Substitutions in a minibinder against an ASCH domain-containing protein

The target is an ASCH domain-containing protein from Bacteroidota.

Target sequence: MNKVIVVSIKPEFANKIFDGSKRIELRKASPTVNPGDLMIVYSTSPVMAIIGVCKIQEVIKSSPKEIWEKHSDVLGIDEVRFNDYYSRSNFAVGIVIENSRRLRSNIPLGKIREQFPKFTPPQTFKYFSREWVSNSLTQA

Starting binder sequence: DEEEESSEDAEEEEREENEAFMRLLAKQLRVLAANIRALEARGETDSEEYAFFKFSYKVLKSFYDEYLEKLEEQEEALRQ

All structures and binding effects described here were computed, not measured.

1. Carrying aspartate in place of Glu48, lysine in place of Glu49 and arginine in place of Lys54, all in its second helix, the binder was predicted to bind far worse than the starting design, our first incumbent. The glutamates had packed on target Phe128 and formed salt bridges, Glu48 with target Lys126 and Glu49 with target Arg130. Neither replacement kept a steady contact, while Arg54 still lay against target Phe116. A positive charge facing Arg130 probably contributed.

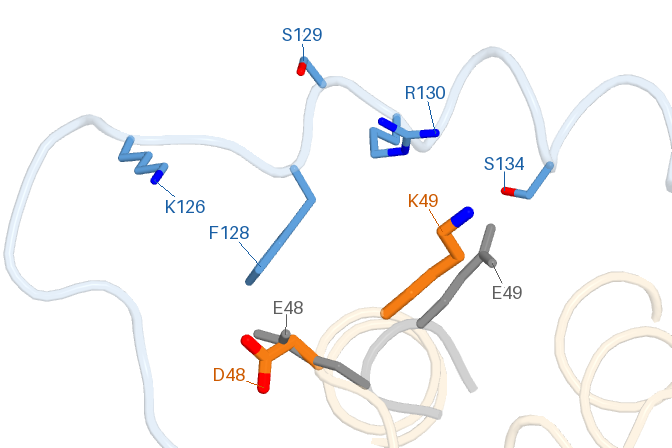
Lysine at binder position 49 and aspartate at 48 near target Lys126, Phe128 and Arg130, with old side chains gray, new ones orange and target residues blue. Only one of the repeated predictions is pictured each time, with dashes for its possible hydrogen bonds; the text goes by what most predictions agree on, which may be fewer bonds.

2. After substitution of phenylalanine for Gln28, glutamate for Val31 and lysine for Ala38 in the first helix, the modelled hold on the target was much looser than the incumbent's. Phe28 kept the glutamine's neighbours but could not reproduce its hydrogen bond to the backbone of target Asn2. Glu31 reached target Met1, and Lys38 lost the alanine's contact with target Trp132. Either loss could have mattered.

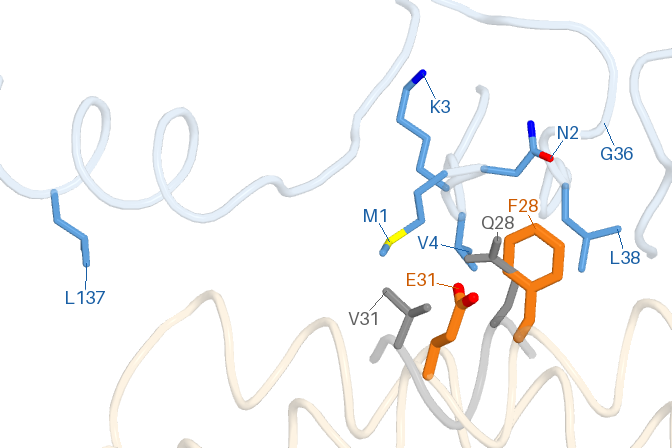
Phenylalanine at binder position 28 and glutamate at 31 near target Met1, Asn2, Val4 and Leu38.

3. Phenylalanine in place of Leu39, with aspartate in place of Glu66, was a predicted loss for binding. Phe39, in the first helix, settled against target Trp132, while binder Glu49 lost its salt bridge to target Arg130. In the second helix, the shorter Asp66 kept the backbone hydrogen bond to target Arg104 but no longer reached target Leu103. This mutant alone could not apportion the cost.

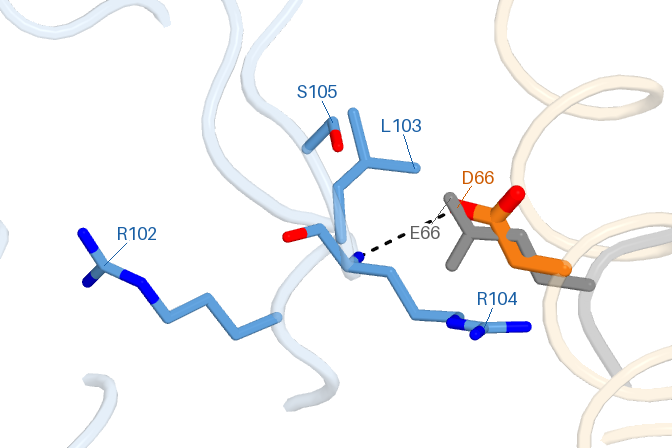
Aspartate at binder position 66 beside target Leu103 and Arg104.

4. With methionine in place of Glu44 and lysine in place of Ala51, computed target engagement fell below the incumbent's. Glu44, in the loop between the helices, had formed a salt bridge with target Arg130; methionine only brushed target Trp132. Lys51, like the alanine, scarcely reached target Phe116. Farther off, binder Gln28 lost its hydrogen bond to target Asn2, suggesting a shift in how the binder sat.

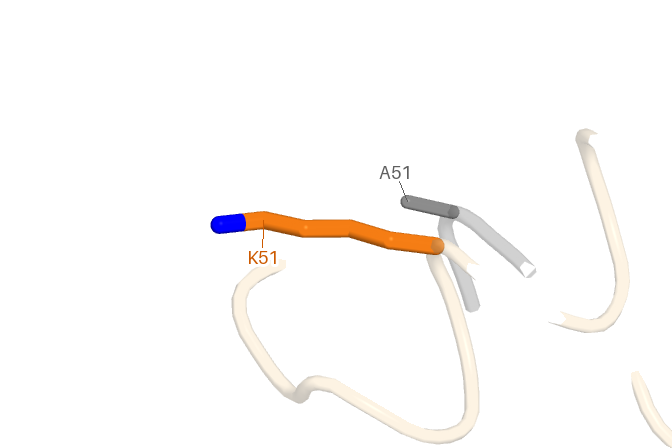
Lysine at binder position 51, with no target residue close enough to draw.

5. Carrying only lysine in place of Ala51, the binder was predicted to bind far worse than the incumbent, and no reliable complex emerged. This second-helix substitution was thus harmful by itself. The alanine's marginal contact with target Phe116 does not explain why.

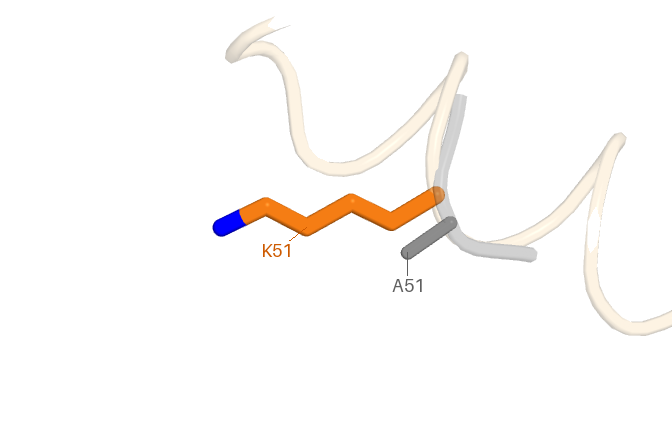
The lone substitution of lysine for binder Ala51, with no target residue in drawing range.

6. After glutamine went in place of Leu24 and asparagine in place of Glu66, the predicted grip was far weaker than the incumbent's, with no dependable docking. Leu24, in the first helix, had rested on target Leu38 and Lys55, and Glu66 on target Leu103 and Arg104. A polar amide may be a poor partner for Leu38, though the asparagine could also have contributed.

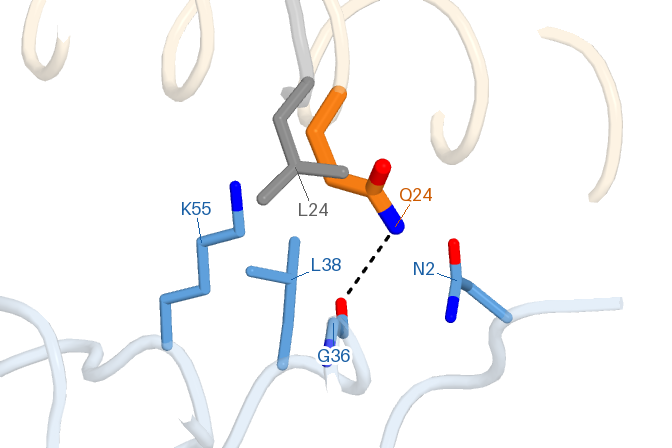
Glutamine at binder position 24 near target Leu38 and Lys55.

7. Methionine in place of Glu44, aspartate in place of Glu48 and isoleucine in place of Glu49 were together a predicted gain for binding, and this mutant became the incumbent. The salt bridges to target Lys126 and Arg130 disappeared. Asp48 still touched target Phe128, Met44 grazed target Ser136, and Ile49 packed against target Phe128, Val133 and Ser136. Binder Leu39 also gained target Leu137. Hydrophobic packing on the target's C-terminal helix apparently outweighed the exposed ion pairs. Isoleucine was the likeliest contributor, since the other substitutions had appeared in poorer mutants, but it was not isolated.

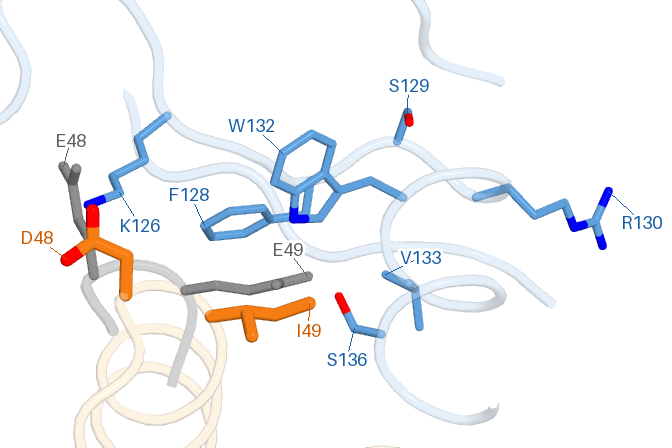
Isoleucine at binder position 49 and aspartate at 48 near target Phe128, Arg130, Val133 and Ser136.

8. The effect of histidine in place of Gln28 was to improve predicted engagement over the incumbent, and it was carried forward. Glutamine had touched target Leu38 and hydrogen-bonded to the backbone of target Asn2. Histidine packed against target Asn2, Asp37 and Leu38 and bonded instead to the backbone of target Gly36. Imidazole offers both a flat face and a hydrogen-bonding edge, which probably suited this site; the earlier phenylalanine had offered only the face.

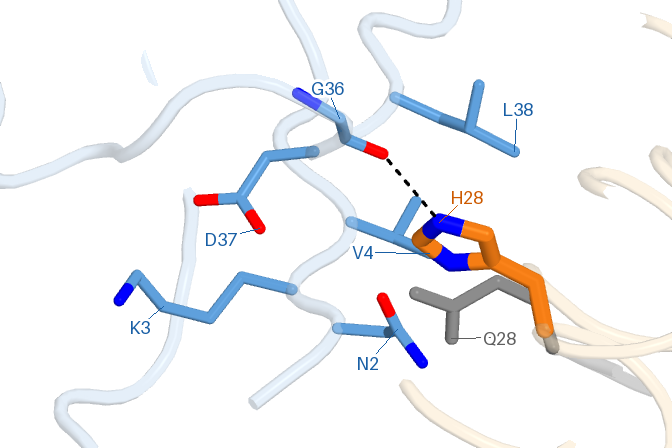
Histidine at binder position 28 among target Asn2, Gly36, Asp37 and Leu38.

9. Carrying lysine in place of Asn35 and leucine in place of Phe52, the binder was expected to bind far worse than the incumbent. Phe52 had reached from the second helix to target Val4, Val6, Lys126, Tyr127 and Phe128; leucine made no steady contact. Lys35 gave up the asparagine's packing on target Leu137, which binder Leu39 and Arg42 also lost. The missing aromatic ring was a plausible cause, although both substitutions removed contacts.

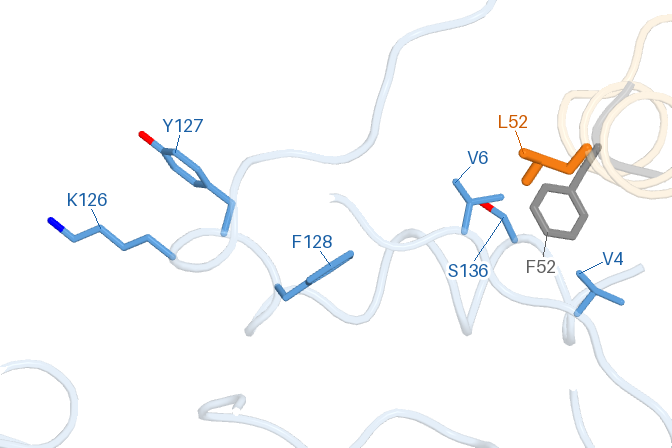
Leucine at binder position 52 near target Val4, Val6, Tyr127 and Phe128.

10. After aspartate alone went in place of Glu66, the modelled hold was about as tight as that of the incumbent, which stayed. Asp66 lost target Leu103 but kept its packing and backbone hydrogen bond with target Arg104. The extra methylene seemed dispensable, which cast suspicion on Phe39 in the third mutant, albeit in a different background.

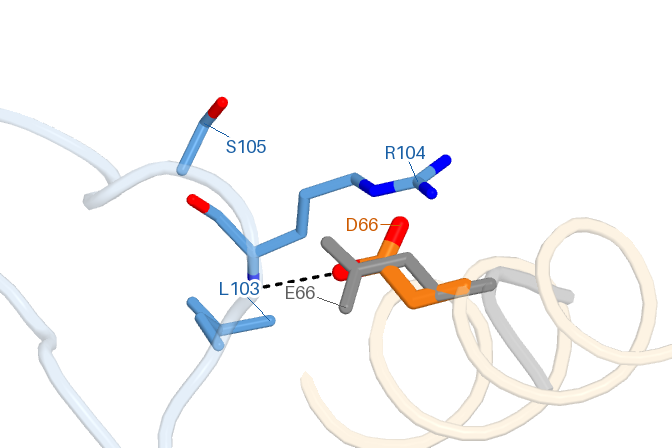
Aspartate replacing binder Glu66 near target Leu103, Arg104 and Ser105.

11. Tryptophan in place of Glu17, in the first helix, was a computed loss for binding. The glutamate had made only glancing contact with target Asn99 and Arg101. The indole packed on Asn99, and binder Arg42 regained a backbone hydrogen bond to target Gln139, so the contacts do not account for the loss. Perhaps an acid was the better neighbour for Arg101.

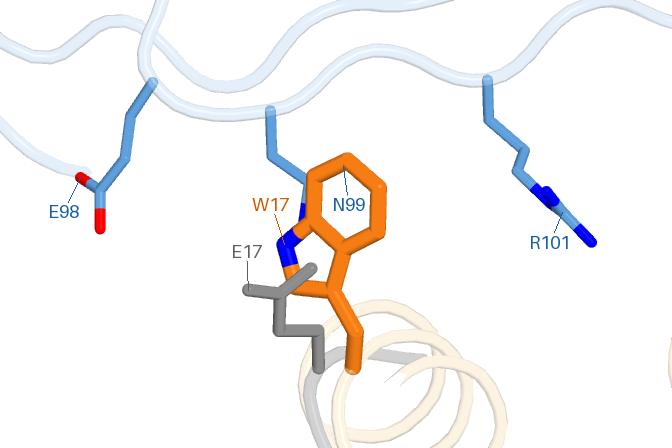
Tryptophan at binder position 17 near target Glu98, Asn99 and Arg101.

12. With leucines in place of Asn35 and Lys58, predicted engagement dropped far below the incumbent's, and the binder could not be placed with confidence. Asn35 had touched target Leu137. Lys58, in the second helix, had packed on target Gln115 and Phe116 and hydrogen-bonded to Gln115. Leucine cannot make that bond, which may have mattered, but the two substitutions were not separated.

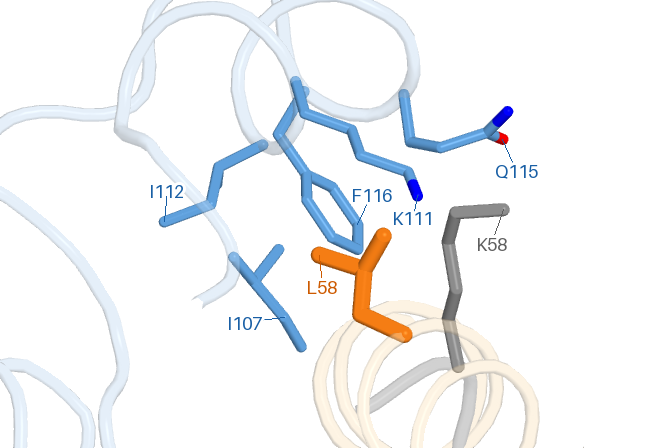
Leucine at binder position 58 near target Ile112, Gln115 and Phe116.

13. Carrying glutamine in place of Phe63 and leucine in place of Tyr67, both in the second helix, the binder was predicted to bind better than the incumbent and replaced it. Phe63 had lain along target Arg101, Arg102 and Leu103; Gln63 gave up Arg102 and added target Val53. Leu67 just brushed Arg101, where tyrosine had made no steady contact. Binder Phe21 also reached Val53. Smaller side chains may have let the helices settle against these target strands, though neither substitution could be credited alone.

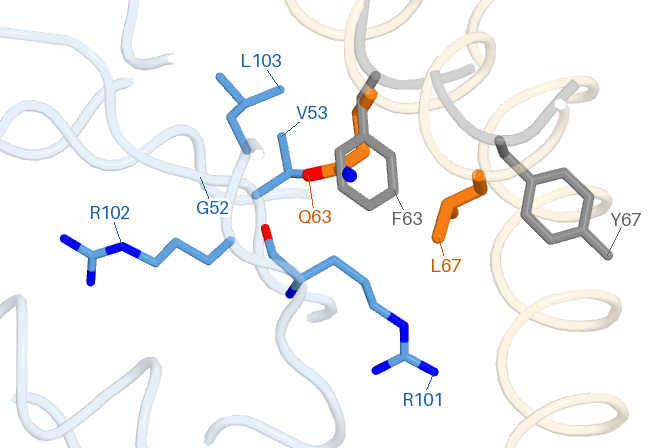
Glutamine at binder position 63 and leucine at 67 near target Val53, Arg101 and Leu103.

14. After aspartate went in place of Leu24, glutamine in place of His28 and glutamate in place of Val31, the predicted hold was far looser than the incumbent's, and no credible pose was found. The original residues had covered target Asn2, Asp37, Leu38 and Lys55. The mutant undid the favourable histidine and added acids to a face meeting hydrophobic Leu38 and acidic Asp37, a likely mismatch.

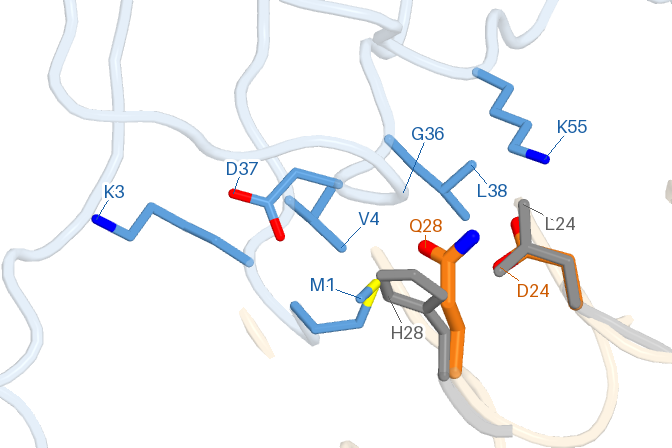
Glutamine at binder position 28 and aspartate at 24, laid onto the earlier design's pose near target Gly36, Asp37, Leu38 and Lys55.

15. Leucine in place of Ser56, in the second helix, was a large predicted loss for binding. Serine had hardly touched target Val4 and Ile40, and leucine did pack on Val4. However, binder Asn35, Leu39 and Arg42 lost contacts with target Leu137, Ser136 and Gln139, respectively. The added bulk probably disturbed the seating of the target's C-terminal end.

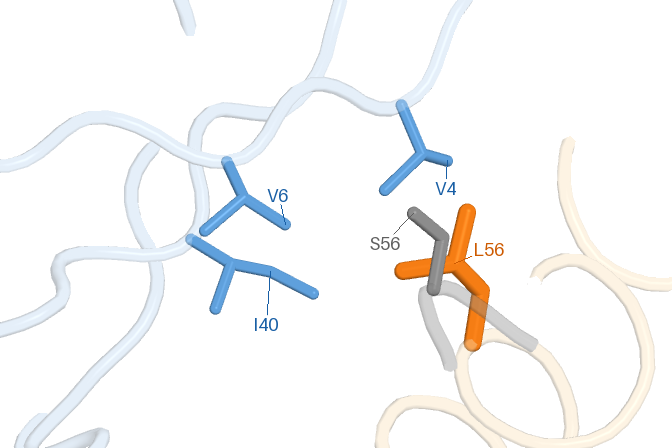
Leucine at binder position 56 near target Val4, Val6 and Ile40.

16. The effect of aspartate in place of Glu66, now in the Gln63 background, was predicted engagement comparable to the incumbent's, and it was not kept. Asp66 retained target Arg104 but lost target Leu103 and a backbone hydrogen bond to target Ser105. Binder Glu73 gained a salt bridge to Arg104, possibly compensating.

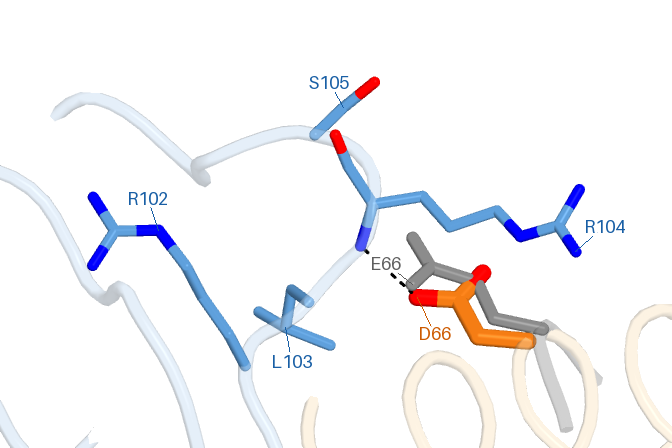
Aspartate at binder position 66 alongside target Leu103, Arg104 and Ser105.

17. Carrying aspartate in place of Asn35, proline in place of Ala38 and tyrosine in place of Ser62, the binder was predicted to bind far worse than the incumbent, with no trustworthy docking. Asn35 had packed on target Leu137, while Ala38 only skimmed it and Ser62 skimmed target Leu103 and Ile107. Proline could have distorted the first helix, but a charge beside Leu137 or crowding by tyrosine was also possible.

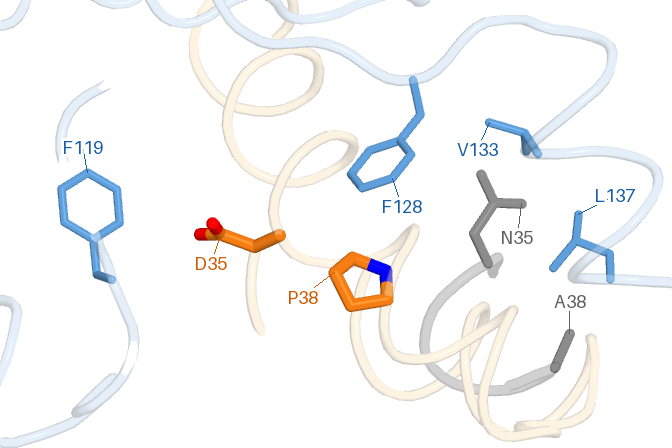
Aspartate at binder position 35 and proline at 38, laid onto the earlier design's pose near target Phe128, Val133 and Leu137.

18. After threonine went in place of Lys70, late in the second helix, the modelled hold was about as tight as that of the incumbent, which remained. Threonine hydrogen-bonded to target Arg104, which lysine had barely reached, and binder Glu73 gained a salt bridge there, while binder His28 lost target Asp37. Extra polar contacts at this edge evidently brought little.

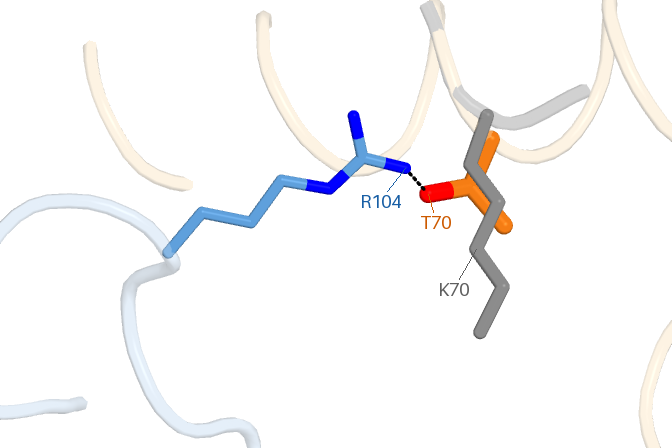
Threonine at binder position 70 beside target Arg104.

The best design was the thirteenth mutant, carrying His28, Met44, Asp48, Ile49, Gln63 and Leu67. It had a confidently modelled interface and was predicted to bind far better than the start.

Final binder sequence: DEEEESSEDAEEEEREENEAFMRLLAKHLRVLAANIRALEARGMTDSDIYAFFKFSYKVLKSQYDELLEKLEEQEEALRQ

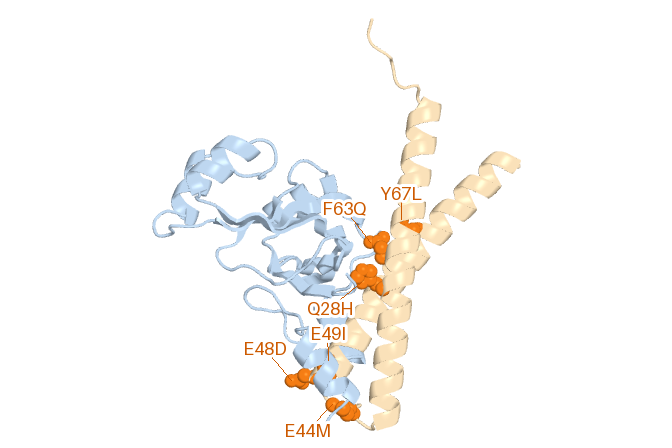
The final complex, with the target pale blue, the binder pale orange and side chains differing from the start as orange spheres.

For this target, the predictions favour a hydrophobic face on the binder's second helix: an aromatic at 52 against target Val6, Tyr127 and Phe128, and an aliphatic residue such as isoleucine at 49 against target Phe128 and Val133. Binder Phe55, Val59 and Leu60, never varied, continued this face across target Ile40, Ile50, Val53 and Phe116. On the first helix they favour leucine at 24 over target Leu38 and histidine at 28 bonding to target Gly36, with binder Asn35 and Leu39 against target Leu137. Toward the edges, they favour lysine at 58 for target Gln115, glutamine at 63 paired with leucine at 67, and either acid at 66 beside target Arg104.

The clearest things to avoid, each predicted to harm binding alone, are lysine at binder position 51, leucine at 56 and tryptophan at 17. Polar residues at 24, glutamate at 31, lysine at 49 and replacements for Asn35 are also suspect, although they were tested only in combination.